# A nanobody meets a CoA-binding domain-containing protein

Our starting design was a 118-residue nanobody, modelled with its framework and its CDR2 and CDR3 loops resting against a CoA-binding domain-containing protein from Pseudomonadota.

The target: MGKGNAEMVIGLRRDPGFGPVVMVGMGGILIEVQKDVVFHRAPVSESEAARMLDQLKSKQILNGVRGAPPVDRAALCRMIAAVSRFGAASGDWLQELDLNPVLAGPDGAIAVDCLLISDS

The starting nanobody: QVQLVESGGGLVQAGGSLRLSCVVSGSISKIIAMGWYRQAPGKQRELVAAIYGDDAPFYVDSVKGRFTISKDNAKKTVYLQMNSLKPEDTADYFCNLGRRRNGGPDVWGQGTQVTVSS

Structure prediction before any mutation:
């Protein structure tokens, strides 16, 4: 009975050497225990975001399991790309951003919560 | 201590416009980061837009091109201009401040109701 949505995390980090970096991962225990996360220098295009999704260990969840319909990958990739552009345009004040959870389903993707950490 | 007060909601016909305000008071010198969220009855809260420093804002896909977030640090106020409103925009709208790494508790206002009728 699970639900039509895959729980994910989309984040931004600032790397001293590479500058802004976008991250996408499967949510909950998968990101913490299994390190099911992919990073890329920001910004990314939608096609680059798609390749990031293809690198996730649990990527098959996005295709729908147990009869659930697939997630809207295009919407998810647009969100990843938009977050990455936000990170690339930010100054040094942005230290960390996490959209967590992101609920990705057949009708699109929504960010339920956003933790914003800025430099003082 | 910081407090947030949202205002500007109301009843509007589809296609109409509203401007929401979020006034920040208390021990804060300027607004660096702020997000607008919405929650319809029985639905999950969702991020709508965010602004950091003086850089370009972030918008979710469903509102991009229709909503504009801005801030006025002199008034310690963040705005959400909502144009071309649709019935699916009906929700309680909330603002929330960005936090420093060791920030205090998560602070939300009471929200302001937006109802878009067809």
């Amino acid at each position: 009975m699970g639900k039509g949505n895959a729980e994910m995390v989309i984040g931004l980090r600032r790397d001293p050497g590479f500058g802004p970096v976008v991250m996408v991962g499967m949510g909950g225990i998968l990101i913490e225990v299994q390190k099911d996360v992919v990073f890329h220098r920001a910004p990314v295009s939608e096609s680059e975001a798609a390749r990031m999704l293809d690198q996730l260990k649990s990527k098959q969840i996005l295709n729908g399991v147990r009869g659930a319909p697939p997630v809207d990958r295009a919407a998810l990739c647009r969100m990843i790309a938009a977050v990455s552009r936000f990170g690339a345009a930010s100054g040094d004040w942005l230290q960390e951003l996490d959209l967590n959870p992101v609920l990705a389903g057949p009708d699109g993707a929504i960010a339920v919560d956003c933790l914003l950490i800025s430099d003082s | 201590q910081v407090q947030l007060v949202e205002s500007g909601g109301g009843l509007v016909q589809a296609g109409g416009s509203l401007r929401l305000s979020c006034v920040v008071s208390g021990s804060i010198s300027k607004i660096i980061a702020m997000g607008w969220y919405r929650q319809a009855p029985g639905k999950q809260r969702e991020l709508v837009a965010a602004i950091y420093g003086d850089d370009a804002p972030f918008y979710v896909d469903s509102v991009k091109g229709r909503f504009t977030i801005s801030k006025d640090n002199a008034k310690k106020t963040v705005y959400l201009q909502m144009n071309s409103l649709k019935p699916e925009d009906t929700a309680d709208y909330f603002c929330n401040l960005g936090r420093r790494r060791n920030g205090g508790p998560d602070v939300w206002g009471q929200g302001t109701q937006v109802t878009v009728s067809s």

Every structure and binding effect here was computed, not measured. Numbering runs sequentially along each chain, without an antibody scheme.

Let's walk across that interface. In the framework, Tyr37, Gln44, Glu46 and Leu47 met the target's stretch from Leu103 to Cys114, and Asp61 formed a salt bridge with target Arg78. In CDR2, Phe58 lay on a target helix, while Tyr52 and Asp55 touched target Trp93. CDR3 ran alongside the target's last strand.

Each variant was built on the best design so far, the incumbent, and compared with it.

## 1. p.Tyr52Ser

We begin with p.Tyr52Ser, which removed a ring resting on target Trp93, Leu94 and Leu116. Predicted association was strongly favored over the start, and this variant became the incumbent.

The serine touched target Phe86 and Trp93 and hydrogen-bonded to target Ser90. Binder Ala56 now reached target Phe86 and Ala89, and binder Asp54 replaced its neighbor Asp55 in bonding to the backbone of target Gly91. A smaller residue probably let CDR2 settle against the helix.

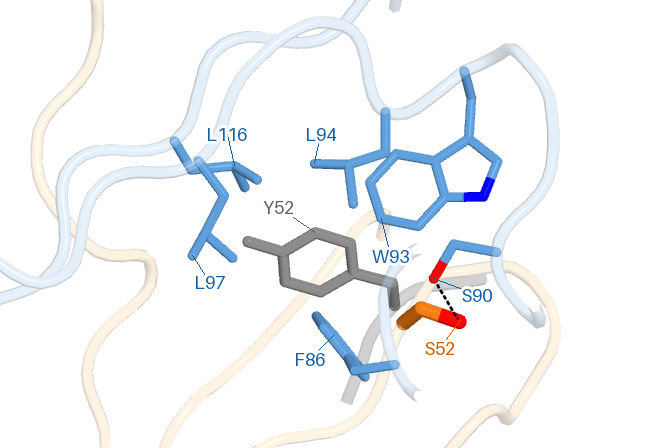
Here is p.Tyr52Ser, old side chain gray and new orange, with target residues including Phe86, Ser90 and Trp93 in blue. Dashes in these pictures mark polar contacts in a single prediction; only those that persist from model to model count as bonds in the text.

## 2. p.Lys30Ser, p.Ile51Thr, p.Ser52Gly

Of these three binder residues, Lys30 had no lasting contact, Ile51 grazed target Phe86, and Ser52 bonded to target Ser90. With the mutations applied, binding was predicted to fall.

Gly52 only brushed target Trp93, and binder Ala56 lost target Phe86. Position 52 may need some side chain, though its effect wasn't isolated.

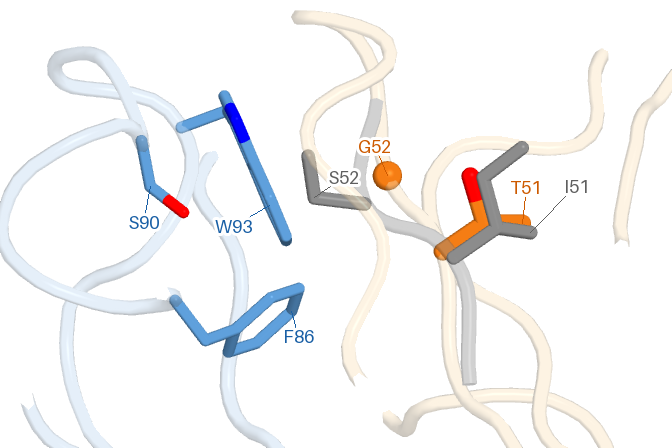
The mutations p.Ser52Gly and p.Ile51Thr appear beside target Phe86, Ser90 and Trp93.

## 3. p.Ser52Tyr, p.Pro57Thr, p.Phe58Leu

Here the binder gave up Ser52, on target Phe86, Ser90 and Trp93; Pro57, skimming target Phe86; and Phe58, on target Ala82, Val83 and Phe86. The prediction was a looser binder than the incumbent.

Thr57 and Leu58 kept their predecessors' partners. Tyr52 packed widely and bonded to the backbone of target Trp93 and Leu94, but binder Asp54 lost its bond to target Gly91. Despite those extra contacts, the first variant makes tyrosine our likeliest suspect.

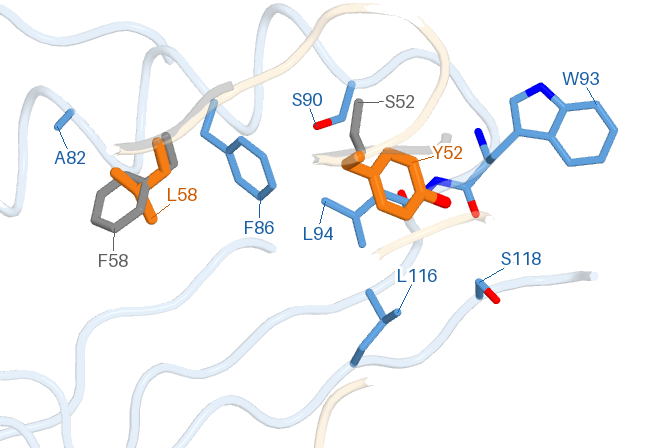
We see p.Ser52Tyr and p.Phe58Leu with target Ala82, Phe86, Trp93 and Leu94.

## 4. p.Gly53Thr, p.Ala56Trp

Both mutations enlarged small CDR2 residues: Gly53, hardly touching target Trp93, and Ala56, against target Phe86 and Ala89. Computed association was strongly disfavored relative to the incumbent.

Thr53 leaned on target Trp93 and Trp56 kept alanine's partners, while binder Ala33 lost target Leu116. An indole so near the helix plausibly disturbed how the nanobody sat.

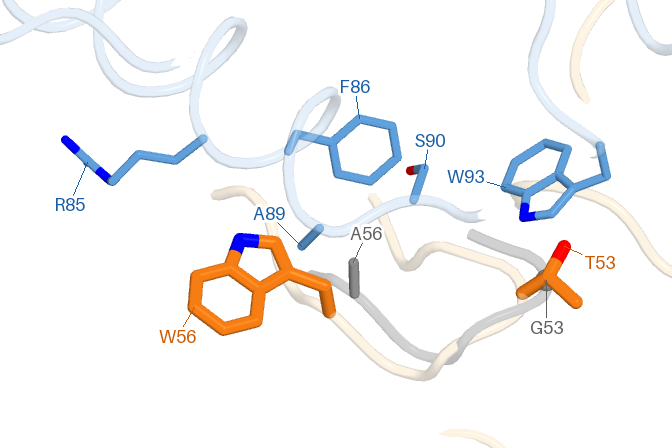
This view shows p.Ala56Trp and p.Gly53Thr with target Phe86, Ala89 and Trp93.

## 5. p.Ala56Pro

Next, that same alanine on target Phe86 and Ala89 was changed alone. With proline there, modelled binding dropped sharply.

Pro56 held only target Ala89, and binder Asp54 lost its bond to target Gly91, although binder Ile32 gained target Trp93. Proline restricts the backbone, which may have distorted the loop.

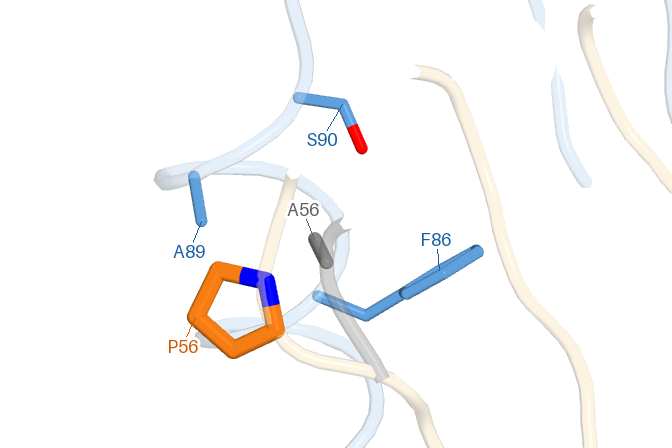
Target Phe86, Ala89 and Ser90 accompany p.Ala56Pro.

## 6. p.Arg101Leu

Now to CDR3, where Arg101 made a salt bridge with target Glu96 and lay against target Ile117. Leucine was predicted to make a looser binder.

Leu101 kept only the packing, and binder Arg99 lost its backbone bond to target Leu116. A purely hydrophobic side chain may suit this partly polar site poorly.

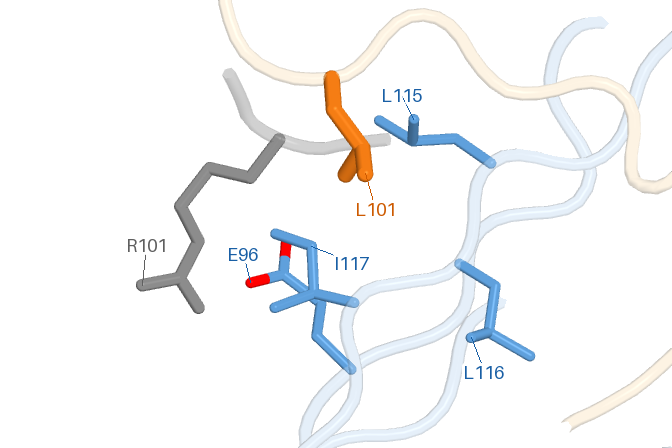
Here p.Arg101Leu appears with target Glu96, Leu116 and Ile117.

## 7. p.Gly53Glu

This mutation put a charge where glycine had just grazed target Trp93. Predicted association was on par with the incumbent, which stayed.

Glu53 rested on that tryptophan. A salt bridge to target Asp113 passed from binder Arg45 to binder Arg99, and binder Ala33 lost target Leu116. There was apparently room for a side chain, but no net reward.

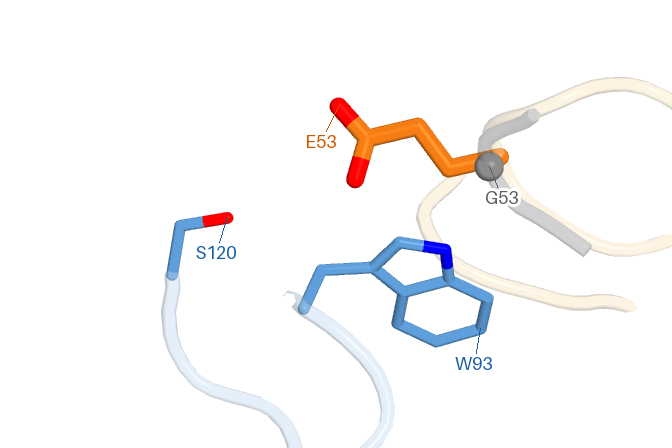
We see p.Gly53Glu with target Trp93 and Ser120.

## 8. p.Ile32Gly, p.Ala56Gly, p.Arg99Phe

All three loops changed here. Ile32 had brushed target Trp93, Ser118 and Ser120; Ala56 sat on the helix; and Arg99 paired its backbone with target Cys114 and Leu116. Binding was expected to fall steeply.

The variant could not be placed reliably, so we have no new contacts to read. Two glycines may have made the loops too flexible.

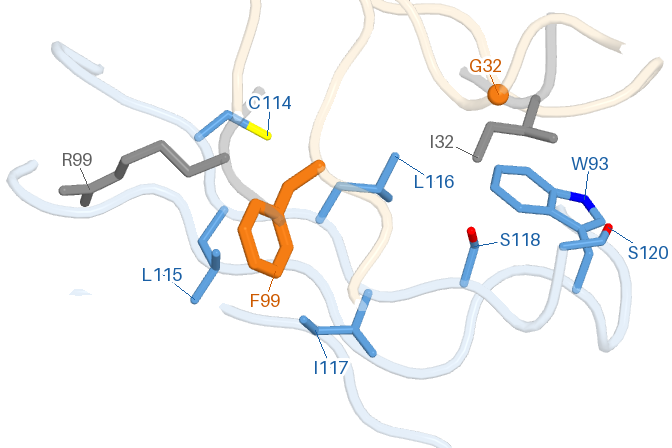
With the variant laid onto the earlier pose, p.Arg99Phe and p.Ile32Gly appear beside target Trp93, Cys114 and Leu116.

## 9. p.Ser52Leu, p.Asp54Ala, p.Phe58Gly

Back in CDR2, Ser52 had bonded to target Ser90, Asp54 had bonded to target Gly91 and Trp93, and Phe58 had covered the helix. Replacing all three gave a far looser binder in the prediction.

No dependable arrangement emerged. Losing polar groups and a hydrophobic anchor together could explain that, but we can't divide the blame.

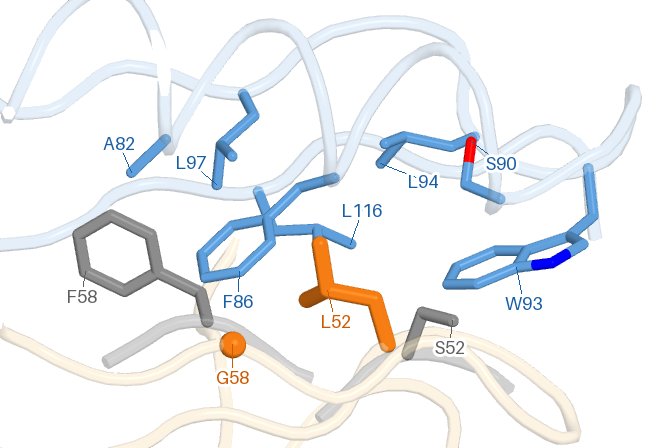
Target Ala82, Phe86, Ser90 and Trp93 are drawn with p.Ser52Leu and p.Phe58Gly.

## 10. p.Ser52Thr, p.Gly53Arg, p.Arg101Asn

Before these mutations, binder Ser52 bonded to target Ser90, Gly53 skimmed target Trp93, and Arg101 paired with target Glu96. Modelled association matched the incumbent's, and none was kept.

Thr52 retained serine's packing without its hydrogen bond, and Arg53 lay on target Trp93. Asn101 traded the salt bridge for hydrogen bonds to target Ser118. Either the lost interactions mattered little or the new ones compensated.

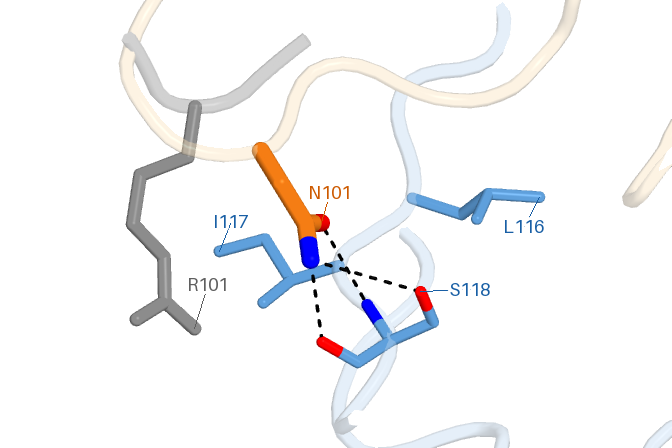
With the old binder laid onto the new pose, p.Arg101Asn appears beside target Leu116, Ile117 and Ser118.

## 11. p.Phe58Gly

This time the only change removed the ring covering target Ala82, Val83 and Phe86. With glycine in its place, predicted binding plunged.

The nanobody had no trustworthy placement. Because the mutation stood alone, we can infer that position 58 was an anchor, probably by burying that hydrophobic patch.

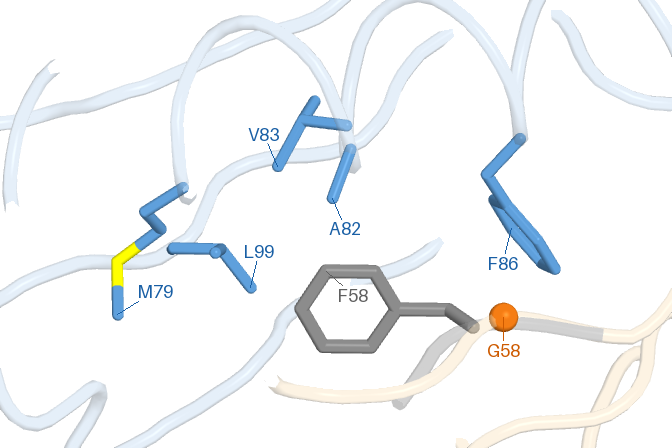
This view shows p.Phe58Gly with target Ala82, Val83 and Phe86.

## 12. p.Asp54Asn, p.Pro57Ala

Binder Asp54 had hydrogen-bonded to target Trp93 and the backbone of target Gly91, while Pro57 scarcely met target Phe86. The pair was predicted to make a tighter binder, and this became the incumbent.

Asn54 bonded to the backbone of target Ala89 and Ser90 and packed against target Ser90 and Trp93. Ala57 remained peripheral, but binder Ala56 gained target Ser90. Unlike aspartate, asparagine's side chain can donate hydrogen bonds to carbonyls at a helix end. That may have helped, as may freeing the loop from proline.

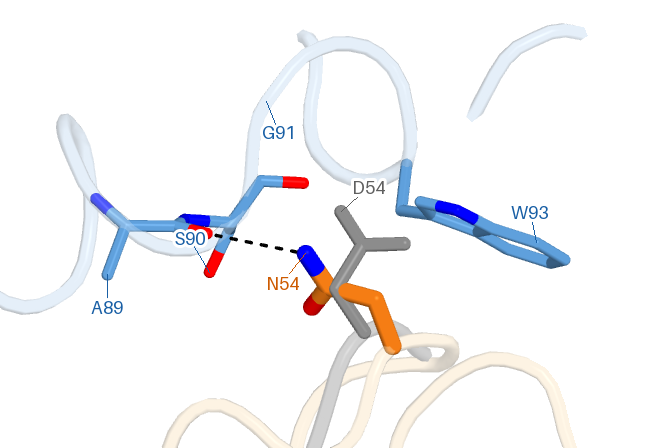
Here is p.Asp54Asn with target Ala89, Ser90, Gly91 and Trp93.

## 13. p.Gly53Ile, p.Ala56Met, p.Arg99Tyr

In the new incumbent, Gly53 brushed target Trp93, Ala56 touched target Phe86, Ala89 and Ser90, and Arg99 made a backbone bond with target Leu116. For the binder carrying these mutations, computed association was heavily disfavored.

Ile53 found no stable partner, while Tyr99 bonded to target Ser118. Notice target Ser90: it lost packing from binder positions 54 and 56 and its bond to binder Ser52. Methionine's bulk may have lifted CDR2 away.

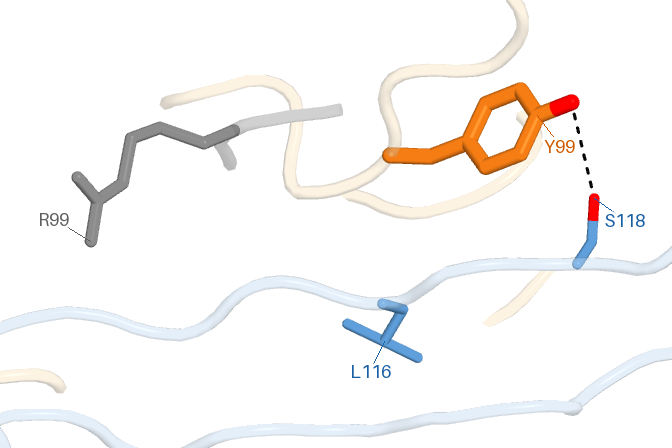
Target Leu116 and Ser118 accompany p.Arg99Tyr, with the old binder laid onto the new pose.

## 14. p.Lys30Arg, p.Ala33Ile, p.Phe58Leu

In CDR1, Lys30 had grazed target Trp93 and Ala33 had touched target Leu116; in CDR2, Phe58 covered the helix. With all three replaced, predicted binding rose, giving us a new incumbent.

Arg30 lay against target Trp93, Ile33 reached target Phe86 and Leu97, and Leu58 kept the ring's partners. Added CDR1 packing on hydrophobic surface is a plausible explanation, although none of these mutations was tested alone.

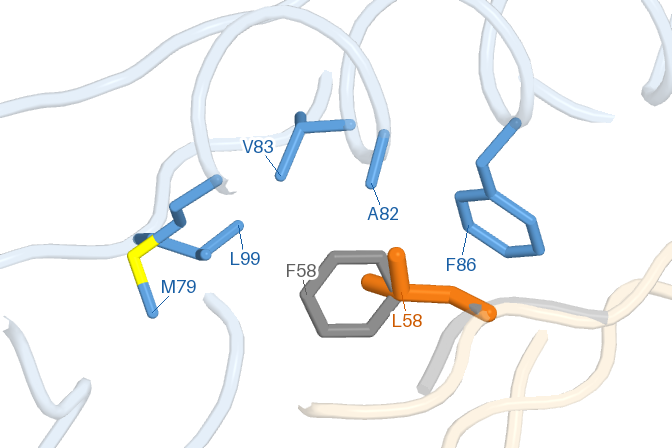
We see p.Phe58Leu with target Ala82, Val83 and Phe86.

## 15. p.Ile31Val, p.Leu58Ile, p.Asn102Gly

Binder Ile31 had skimmed target Trp93, Leu58 sat on target Ala82, Val83 and Phe86, and Asn102 had no regular partner. The modelled binder was neither tighter nor looser, so the incumbent stayed.

Contacts at those positions were unchanged. Binder Ile32 gained target Ile117 and Asp119, and binder Arg100 formed a salt bridge with the latter, without evident benefit. Isoleucine seemed an adequate substitute on the helix.

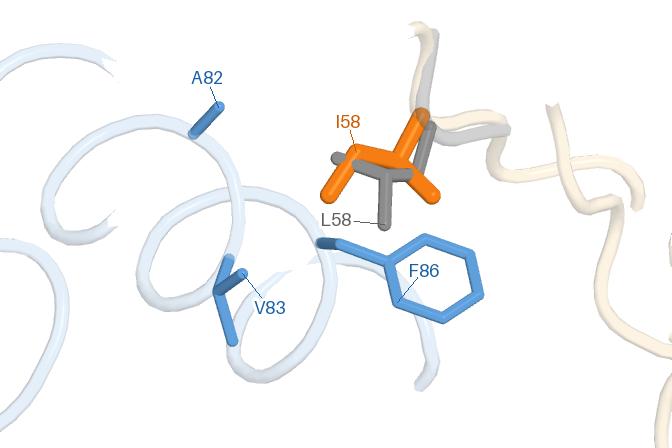
Target Ala82, Val83 and Phe86 are drawn with p.Leu58Ile.

## 16. p.Ala56Leu, p.Leu58Val

Both binder residues faced the helix, Ala56 at target Phe86, Ala89 and Ser90, and Leu58 at target Ala82, Val83 and Phe86. Predicted association was strongly disfavored relative to the incumbent.

No convincing complex emerged. Crowding at 56 would fit earlier variants, though valine may also have been too short at 58.

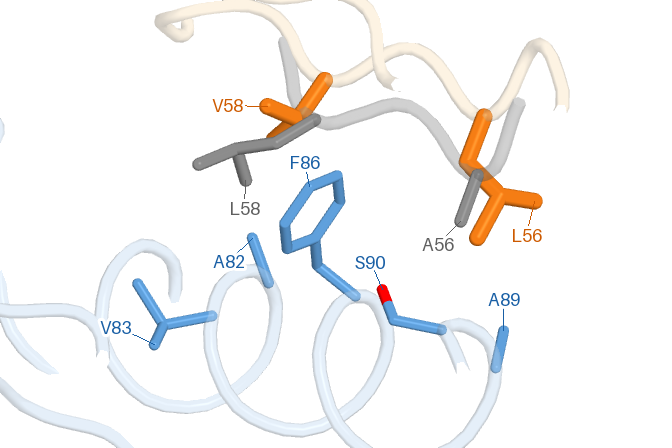
Here p.Ala56Leu and p.Leu58Val appear with target Ala82, Phe86 and Ala89.

## 17. p.Arg99Thr, p.Asp106Asn

By now, binder Arg99 only brushed target residues 114 to 117, and Asp106 made no persistent contact. With both mutated, expected binding stayed flat, and neither change was kept.

Thr99 hydrogen-bonded to target Asp113, touched target Leu115 and paired its backbone with target Cys114 and Leu116. Asn106 grazed target Asp113. These richer contacts don't explain the tie.

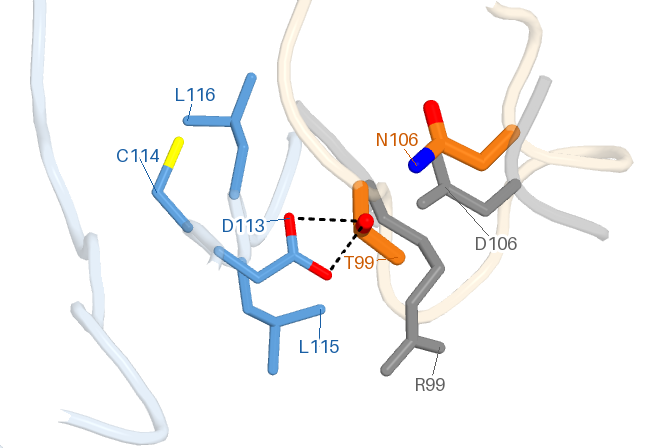
This view shows p.Arg99Thr and p.Asp106Asn with target Asp113 through Leu116.

## 18. p.Arg101Ser

This mutation removed the arginine that formed a salt bridge with target Glu96. The binder was predicted to be neither tighter nor looser, and the incumbent remained.

Ser101 touched target Leu115 and Ile117 and made a backbone bond with target Leu116. So the salt bridge looked replaceable, and its loss alone probably didn't explain leucine's earlier penalty.

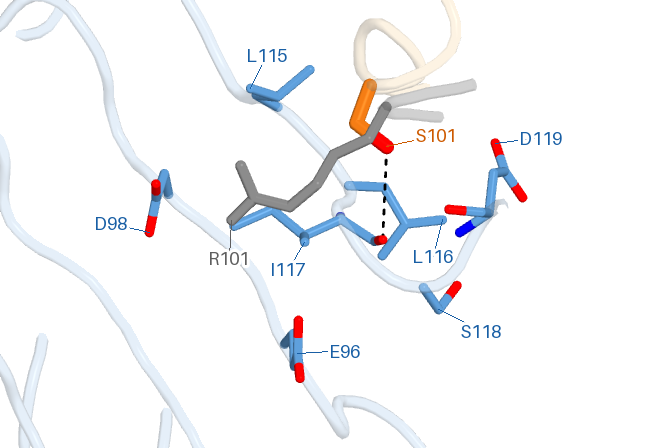
We see p.Arg101Ser with target Glu96, Leu115, Leu116 and Ile117.

## What this target wants

The best design was variant 14, carrying p.Lys30Arg, p.Ala33Ile, p.Tyr52Ser, p.Asp54Asn, p.Pro57Ala and p.Phe58Leu. Its predicted binding was far better than the start's, and its interface was modelled with confidence.

Its sequence: QVQLVESGGGLVQAGGSLRLSCVVSGSISRIIIMGWYRQAPGKQRELVAAISGNDAALYVDSVKGRFTISKDNAKKTVYLQMNSLKPEDTADYFCNLGRRRNGGPDVWGQGTQVTVSS

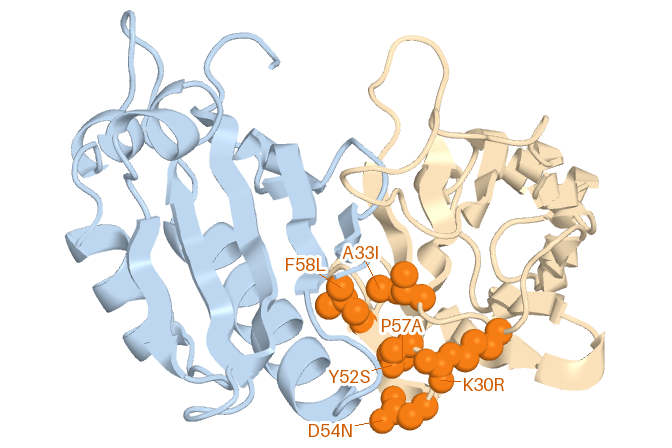
The whole final complex shows the target in pale blue, the binder in pale orange and the changed side chains as orange spheres.

So what should we take away? The predictions favored a close fit of CDR2 around target Phe86, Ser90 and Trp93. At binder position 52, that meant a small side chain: serine gave the one isolated gain, and threonine was tolerated in combination. At 56 it meant alanine, since every variant replacing it fared far worse, though only proline was tested alone. At 58 it meant a substantial hydrophobic residue: phenylalanine, leucine or isoleucine.

With credit shared among mutations, the predictions also favored a hydrogen-bond donor, asparagine, at binder position 54, isoleucine at 33 and arginine at 30. The unchanged framework supplied further contacts through Tyr37, Gln44, Glu46, Leu47 and Asp61, whose importance went untested. CDR3 accepted polar replacements at 99 and 101 without a gain.

What to avoid, by these predictions, is tyrosine at binder position 52, proline at 56, glycine at 58 and leucine at 101, and probably also bulk at 56 or glycine at 52 and 56. Fitting the helix seemed to matter more than collecting contacts.